Scientist: The target is a DUF2188 domain-containing protein from Bacillaceae: MERKVYEILYNDEKDHWELKRQGADKPTRTFDNKEDTYQYGRGLCDENRPSELIIHNMDGEVEDKSMYNGTS

The starting binder is an antibody Fv: VH: QVQLQESGPGLVKPSQTLSLTCSFSGFSLSGSDVSVGWIRQPSGKGLEWLAHIEGDDITRYNPSLKSRLTISKDTSKNQVSLKITSVTAADTAVYFCARTDVPEEGFDSWGQGTLVTVSS VL: DIQMTQSTSSLSASVGDRVTITCRASQSISKYLNWYQQKPGKAVKLLIYWADNLESGVPSRFSGSGSGTDYTLTISSLQQEDFATYFCQQDFTLLDTFGQGTKLEIK

The two are predicted to dock like this:
């Protein structure tokens, strides 16, 4: 089973946070703050194992990675 | 153009598995942005969201029901299926399938629904 | 879980009236709020998404507003074809939830 990868990114131009499937044209969800973005992303990844959540800071740098192993 | 149509058994006995099929046309469920979900409505009551599947097989389930639900797709047939195990009278409802074309923009196209009655 | 409350279950009005239907979330949903119209024998129709965006093909007499926990759907000049049940829905969390509906009856 191929690992599904999501990223949490800050969009400077729109001044919001995005949860985005790696390779998708559009974000899955956008939020005003990082914590809400993280909670949604964590839940989605947990339900769709194997998956990974890559978290970026406001400067666009990778801040953390969470692996969701197994199968759902 | 965009059309969705539900089909189901009409009548199901308690404890059995309810199987529903959503057949659609006018769009493809092979991308990562488009999704199909299932919503039900008991007679005279409100709408209850059940499950959702994207073209890349990402799924979401109503957590109060997820132990009984399985959503799947058959891309070659333009179909999405829902199974509900161990049904009771509380599962009697009209079942709708619906599309989300853009992730944040709601269910923009719905089928007309199919009635499923759970009765001994 | 986020509960969506439409406090008015049934509302009567006349053609030409301004009608407002309200929806309250049990916590802030940051404008992740959609409005739907349901008529007997017809498919459910999306009216408003993201609190205040009018869906393509929906008449401009429909509008949405609100933020945080409190949202409204407004029909500026009620028409005969607007007899229906109206539902709000939040999609802020992984569990989508709907209000119980407001039935609009035209006198």
């Amino acid at each position: 089973m191929e690992r599904k990868v999501y990223e949490i990114l800050y969009n400077d131009e729109k001044d919001h946070w995005e949860l985005k499937r790696q390779g998708a044209d559009k974000p899955t969800r956008t939020f005003d703050n990082k914590e809400d973005t993280y909670q949604y992303g964590r839940g989605l990844c947990d339900e769709n194992r194997p998956s990974e959540l890559i978290i970026h800071n406001m400067d666009g740098e990778v801040e953390d990675k969470s692996m969701y192993n197994g199968t759902s | 153009q965009v059309q969705l149509q539900e089909s189901g058994p009409g009548l199901v006995k308690p404890s059995q598995t309810l199987s529903l099929t959503c057949s659609f046309s006018g769009f493809s469920l092979s991308g990562s942005d488009v999704s199909v979900g299932w919503i039900r409505q008991p007679s005279g009551k409100g709408l209850e969201w059940l499950a959702h599947i994207e073209g890349d097989d990402i799924t979401r389930y109503n957590p109060s029901l997820k132990s009984r639900l399985t959503i799947s797709k058959d891309t070659s047939k333009n179909q999405v299926s829902l199974k509900i195990t161990s049904v009771t009278a509380a599962d009697t409802a009209v079942y709708f399938c619906a599309r989300t074309d853009v992730p944040e923009e709601g269910f923009d196209s719905w089928g007309q629904g199919t009635l499923v009655t759970v009765s001994s | 879980d986020i509960q969506m409350t439409q406090s008015t279950s049934s509302l009567s009005a006349s053609v030409g009236d301004r009608v407002t239907i309200t929806c309250r979330a049990s916590q802030s949903i940051s404008k992740y709020l959609n409005w739907y119209q349901q008529k007997p024998g017809k498919a459910v129709k999306l009216l408003i998404y993201w609190a205040d965006n009018l869906e393509s093909g929906v008449p401009s007499r429909f509008s949405g507003s609100g933020s945080g926990t409190d949202y409204t759907l407004t029909i500026s000049s009620l028409q005969q074809e607007d007899f229906a049940t109206y539902f709000c829905q939040q999609d802020f969390t992984l569990l989508d939830t709907f209000g119980q509906g407001t039935k609009l009856e035209i006198k």

What does the site look like?

Colleague: Every structure and outcome here is a computed prediction rather than a measurement. Numbering is sequential along each chain; binder residues carry VH or VL, and the rest belong to the target. CDR-H2 spans Lys4, Tyr6, Arg21, Leu44 and Asn48, while CDR-H3 follows the strand from Thr28 to Thr30. CDR-L3 reaches from that strand to the helix bearing Asp36 and Tyr40.

Scientist: With the start as our reference, is VH Glu104→Thr + VL Phe92→Met + VL Leu94→Trp a gain, a loss or neutral for binding?

Colleague: A large predicted loss. In the reference, VH Glu104 hydrogen-bonds to Thr30, VL Phe92 rests on Phe31 and Asp36, and VL Leu94 fits against Tyr40, Gly43 and Leu44. Tryptophan may crowd that helix, but the mutant cannot be placed reliably, so the cause stays open.

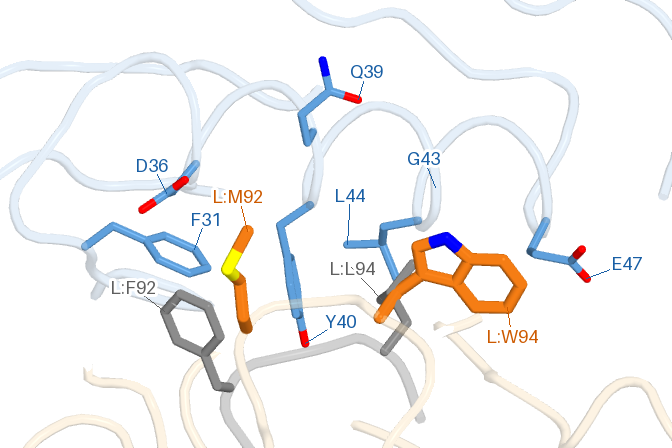
VL Leu94→Trp + VL Phe92→Met near Phe31, Asp36, Tyr40 and Leu44, with old side chains gray, new ones orange and target residues blue. These views use one predicted model apiece and draw its polar contacts as dashes; the text goes by what most predictions agree on, which may be fewer bonds.

Scientist: Is VH Ser32→Phe + VH Thr59→Arg + VL Phe92→Arg a poorer binder than the reference?

Colleague: No, it is predicted to bind better and becomes the reference. In CDR-H1, VH Ser32 only grazes Ala24, whereas phenylalanine covers Arg21, Gly23 and Ala24. VH Arg59 keeps a backbone hydrogen bond to Asn48 but loses threonine's side-chain bond, and VL Arg92 trades aromatic packing for a salt bridge with Asp36. This mutant cannot separate their contributions.

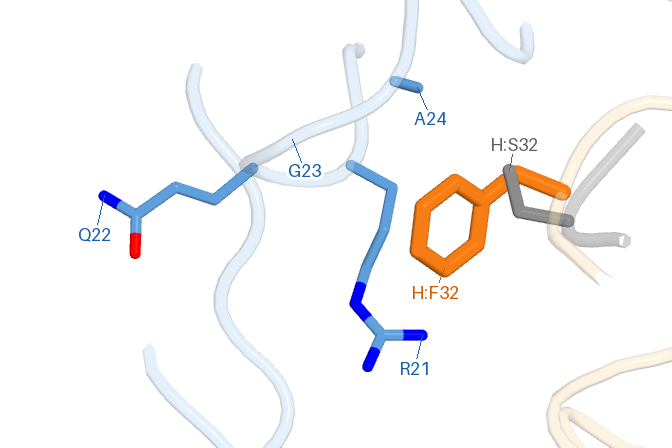
VH Ser32→Phe beside Arg21, Gly23 and Ala24.

Scientist: Should we consider VH Arg60→Tyr + VH Tyr61→Phe a downgrade?

Colleague: Yes, a steep one in the predictions. VH Tyr60 still meets Leu44 but lacks arginine's hydrogen bond to Tyr40, and VH Phe61 loses the backbone bond to Glu47. CDR-H3 also sheds contacts, suggesting a disturbance beyond CDR-H2.

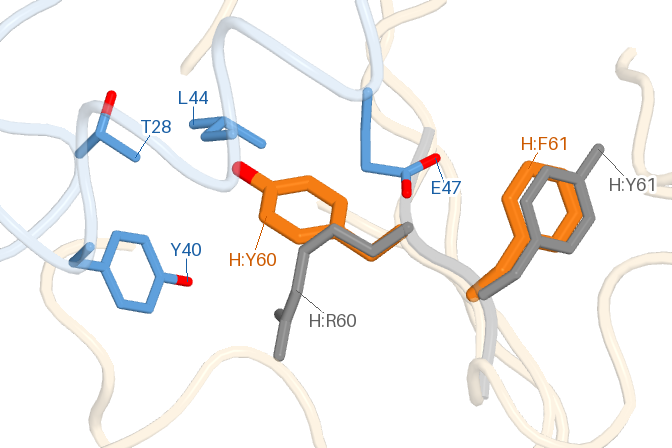
VH Arg60→Tyr + VH Tyr61→Phe near Tyr40, Leu44 and Glu47.

Scientist: Is complex formation favoured or disfavoured by VH Glu105→Pro?

Colleague: Favoured, as modelled, so this mutant becomes the reference. The CDR-H3 glutamate has no stable target contact, whereas proline lies against Arg29. VL Trp50 also reaches Arg29, while VH Glu104 lets go of it and of Thr28. Proline may help by offering a nonpolar surface and stiffening the loop.

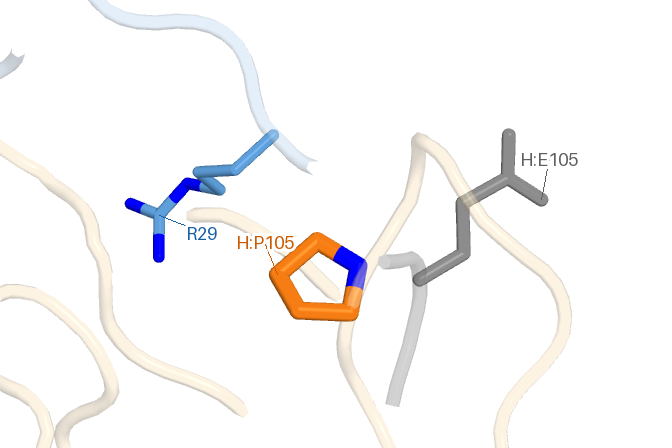
VH Glu105→Pro beside Arg29.

Scientist: Does VH Asp56→Asn make the binder stickier?

Colleague: No, it is expected to be far less sticky. The aspartate forms a salt bridge with Arg21 and a backbone hydrogen bond to Lys4, while asparagine merely brushes Arg21. Since the two side chains are nearly the same size, the missing negative charge is the likely cause.

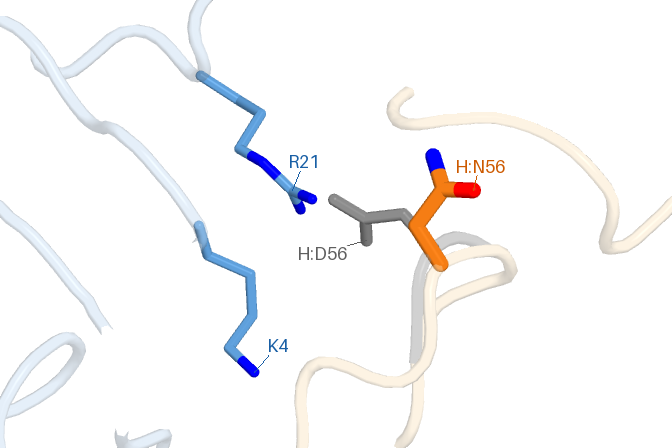
VH Asp56→Asn with Lys4 and Arg21.

Scientist: Would VH Arg59→Tyr + VH Tyr61→Lys + VL Trp50→Leu compromise the binder's hold?

Colleague: Yes, the predicted hold weakens. Both VH positions keep their backbone bonds, and VH Tyr59 adds packing against Glu47. However, VL Leu50 in CDR-L2 lacks tryptophan's contact with Arg29, and the framework's VH Lys66 loses its salt bridge to Glu47. Either loss could matter.

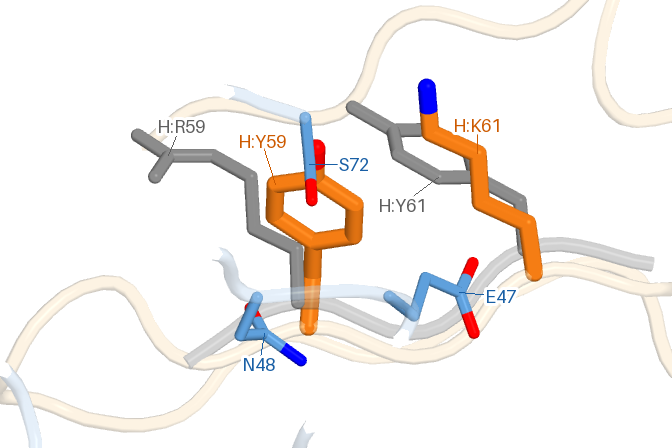
VH Arg59→Tyr + VH Tyr61→Lys near Glu47 and Asn48.

Scientist: How would you label VH Phe32→Ser + VH Glu54→Tyr + VL Tyr32→His: gain, loss or neutral?

Colleague: Neutral by prediction, so the reference stands. VH Ser32 gives up Gly23 and Ala24, but keeps Arg21 and gains a backbone bond to Thr28. VH Tyr54 leans on Thr28, which glutamate hardly reaches. In CDR-L1, VL His32 stays on Phe31 and hydrogen-bonds to Arg29 instead of the Asp32 backbone. Gains and losses may be cancelling.

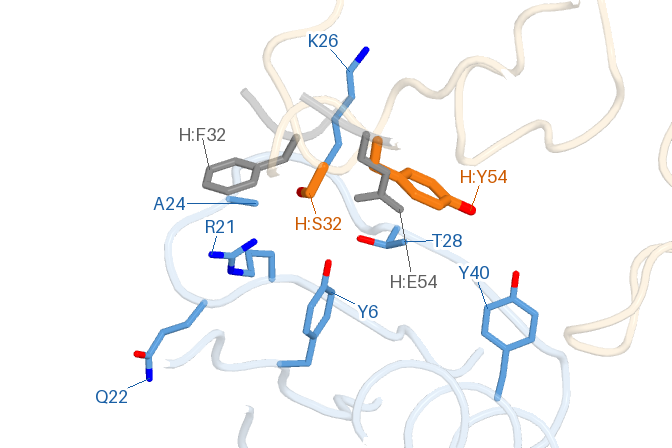
VH Phe32→Ser + VH Glu54→Tyr among Tyr6, Arg21, Ala24 and Thr28.

Scientist: Does VH Pro105→Asp + VL Asp91→Gln + VL Arg92→Trp give a poorer binder?

Colleague: Yes, its computed binding is poorer. VH Asp105 loses proline's packing against Arg29, and VL Gln91 keeps a backbone bond to that arginine but cannot form the salt bridge. VL Trp92 exchanges the Asp36 salt bridge for packing on Phe31 and Asp36 and a backbone bond to Arg29. Less support for the Arg29 side chain is a plausible cause, though no mutation is isolated.

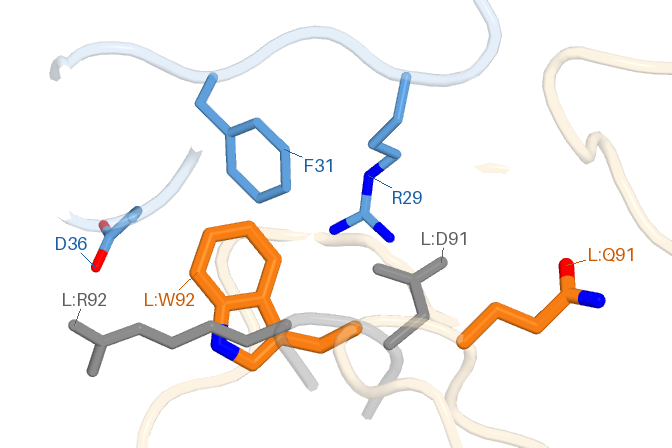
VL Arg92→Trp + VL Asp91→Gln near Arg29, Phe31 and Asp36.

Scientist: Would VH Arg59→Thr + VL Arg92→Phe count as a downgrade?

Colleague: No, the prediction is essentially a lateral move, and the reference stays. VH Thr59 keeps the backbone bond to Asn48, and VL Phe92 replaces the salt bridge with packing on Phe31 and Asp36. Both restore starting residues at no evident cost, which suggests that VH Phe32 supplies the gain in the earlier triple mutant.

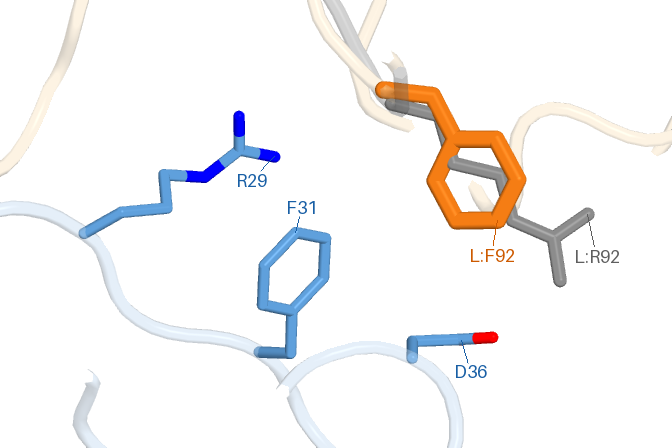
VL Arg92→Phe beside Arg29, Phe31 and Asp36.

Scientist: Does VL Arg92→Phe alone favour or disfavour the complex?

Colleague: Neither; modelled formation is about the same, so the arginine stays. The ring again lies over Phe31 and Asp36 in place of the salt bridge. This patch seems to accept either charge pairing or aromatic packing.

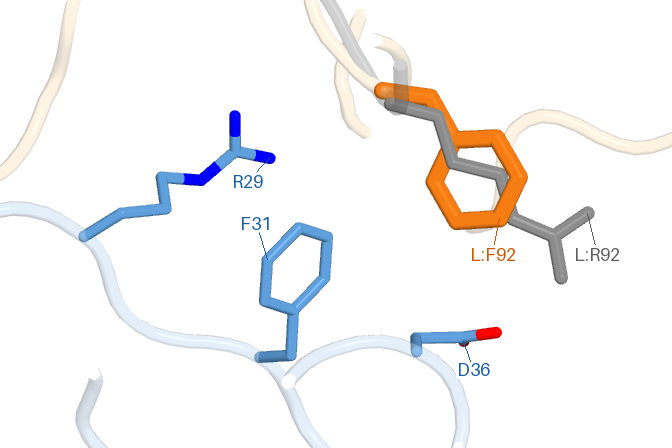
VL Arg92→Phe with Phe31, Asp36 and nearby Arg29.

Scientist: Is the binder stickier with VH Phe32→Tyr + VL Leu94→Met?

Colleague: No, it is predicted to be less sticky. VH Tyr32 still covers Arg21, Gly23 and Ala24, and VL Met94 still meets Tyr40, Gly43 and Leu44, so these contacts do not explain the drop. The added hydroxyl or methionine's flexibility might carry a cost.

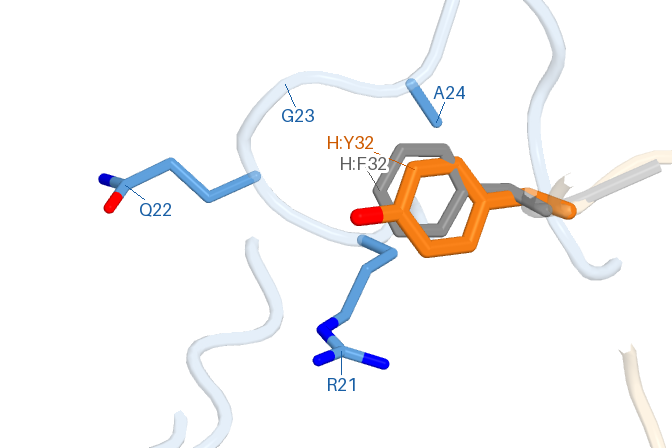
VH Phe32→Tyr beside Arg21, Gly23 and Ala24.

Scientist: Is VH Arg59→Thr by itself likely to loosen the hold?

Colleague: Unlikely; the computed hold stays about the same, and we keep the reference. Both residues bond to Asn48 through their backbone, which probably explains why the side chain makes little difference.

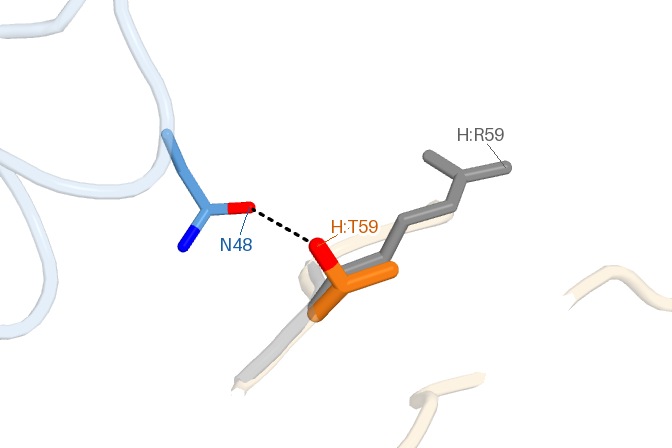
VH Arg59→Thr next to Asn48.

Scientist: Gain, loss or neutral for VH Arg60→Phe + VH Pro103→Phe + VL Arg92→Trp?

Colleague: A large loss is predicted. In the reference, VH Arg60 engages Tyr40 and Leu44, VH Pro103 sits against Pro27, and VL Arg92 pairs with Asp36. The mutant has no trustworthy bound arrangement to compare. Both mutants with an aromatic at VH position 60 fare very badly, though each carries other mutations.

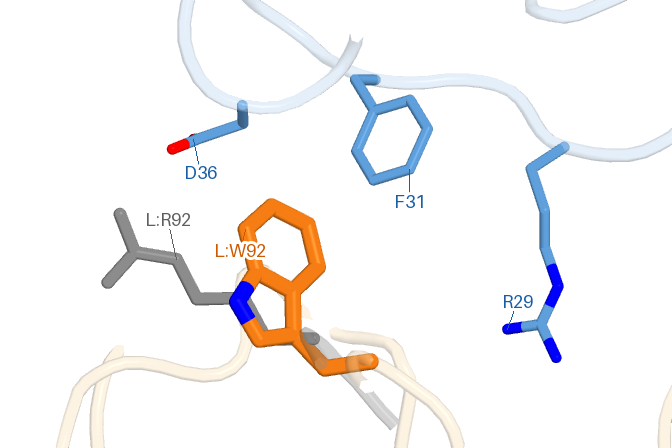
VL Arg92→Trp near Arg29, Phe31 and Asp36.

Scientist: Does VH Ile58→Phe + VL Thr93→Ser bind more poorly than the reference?

Colleague: Yes, according to the prediction. VH Phe58 touches the same Lys4, Tyr6, Leu44 and Asn48 as isoleucine, and either residue at VL position 93 only skims Tyr40. The contacts give no clear reason, although a flat ring may fit between strand and helix less well than a branched side chain.

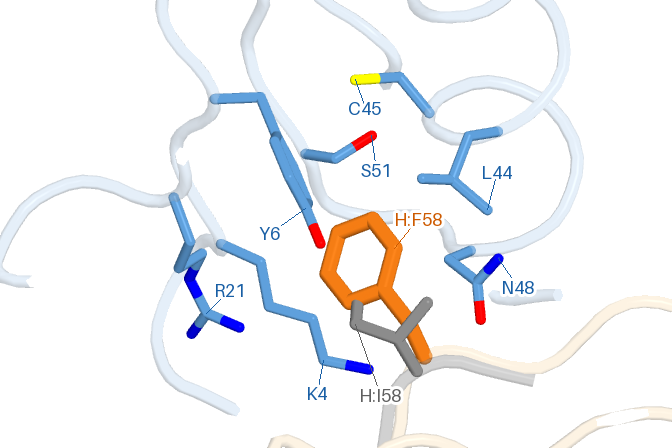
VH Ile58→Phe among Lys4, Tyr6, Leu44 and Asn48.

Scientist: Is VH Val36→Ile a downgrade?

Colleague: No, it is modelled as a sideways step and is not carried forward. Neither side chain makes lasting contact with the target, and the Fv appears to tolerate the extra carbon.

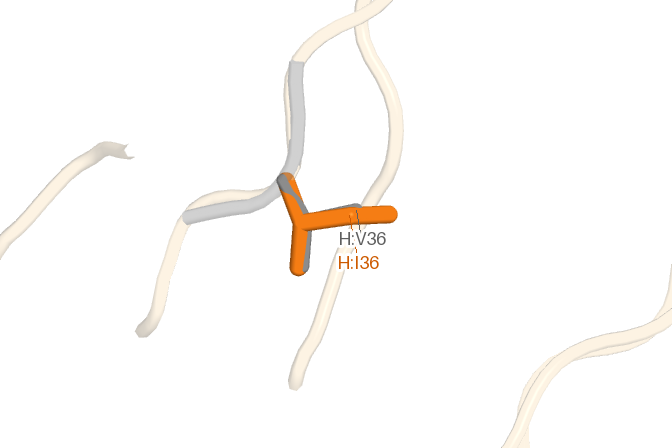
VH Val36→Ile, with no target residue close enough to show.

Scientist: Is complex formation favoured or disfavoured by VL Tyr32→His + VL Arg92→Phe?

Colleague: Favoured in the prediction, making this the reference. VL His32 keeps the Phe31 contact and replaces tyrosine's bond to the Asp32 backbone with hydrogen bonds to Arg29 and the Thr30 backbone. VL Phe92 trades the salt bridge for packing on Phe31 and Asp36, and VL Trp50 leaves Arg29. Because VL Arg92→Phe alone is neutral, histidine probably supplies the gain, at least alongside that phenylalanine.

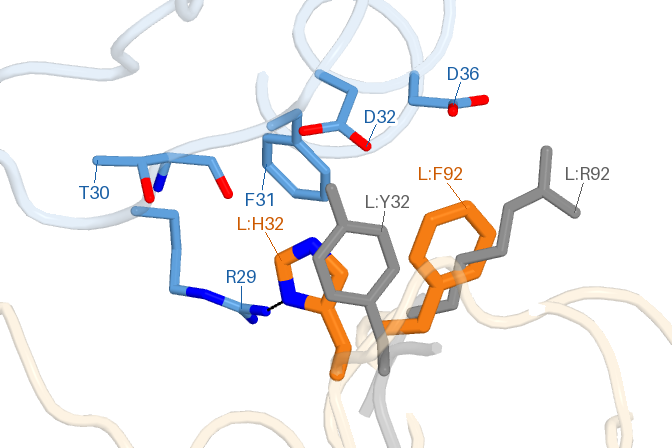
VL Tyr32→His + VL Arg92→Phe near Arg29, Thr30, Phe31, Asp32 and Asp36.

Scientist: Which design comes out best overall?

Colleague: That last mutant: VH: QVQLQESGPGLVKPSQTLSLTCSFSGFSLSGFDVSVGWIRQPSGKGLEWLAHIEGDDIRRYNPSLKSRLTISKDTSKNQVSLKITSVTAADTAVYFCARTDVPEPGFDSWGQGTLVTVSS VL: DIQMTQSTSSLSASVGDRVTITCRASQSISKHLNWYQQKPGKAVKLLIYWADNLESGVPSRFSGSGSGTDYTLTISSLQQEDFATYFCQQDFTLLDTFGQGTKLEIK

It differs from the start by VH Ser32→Phe + VH Thr59→Arg + VH Glu105→Pro + VL Tyr32→His. It is predicted to bind far better, and its interface is modelled with confidence.

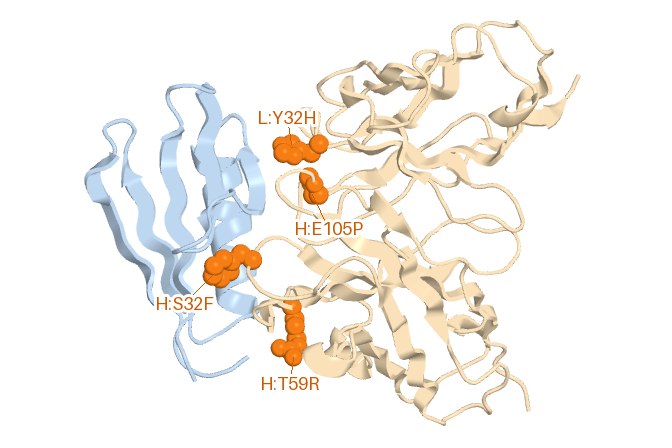
The whole final complex, with the target pale blue, the binder pale orange and side chains that differ from the start as orange spheres.

Scientist: So what does this target want from a binder?

Colleague: The predictions favour giving Arg21 and Arg29 both a negative charge and a surface to lie against. For Arg21, that means the carboxylate of VH Asp56, which also pairs with Lys4 in the best design, and the ring of VH Phe32. For Arg29, it means acidic VL Asp91, compact VH Pro105 and hydrogen-bonding VL His32.

Around Leu44, they favour the branched, nonpolar VH Ile58 and VL Leu94, together with VH Arg60, while VH Tyr61 and VH Lys66 hold Glu47. There is latitude at VH position 59, for threonine or arginine, and at VL position 92, for phenylalanine or arginine.

The clearest thing to avoid is neutralizing VH Asp56. With less certainty, because the evidence comes from combined mutations, the predictions also argue against aromatics at VH positions 58 and 60, replacing VL Leu94 with methionine or tryptophan, and removing the charge of VL Asp91.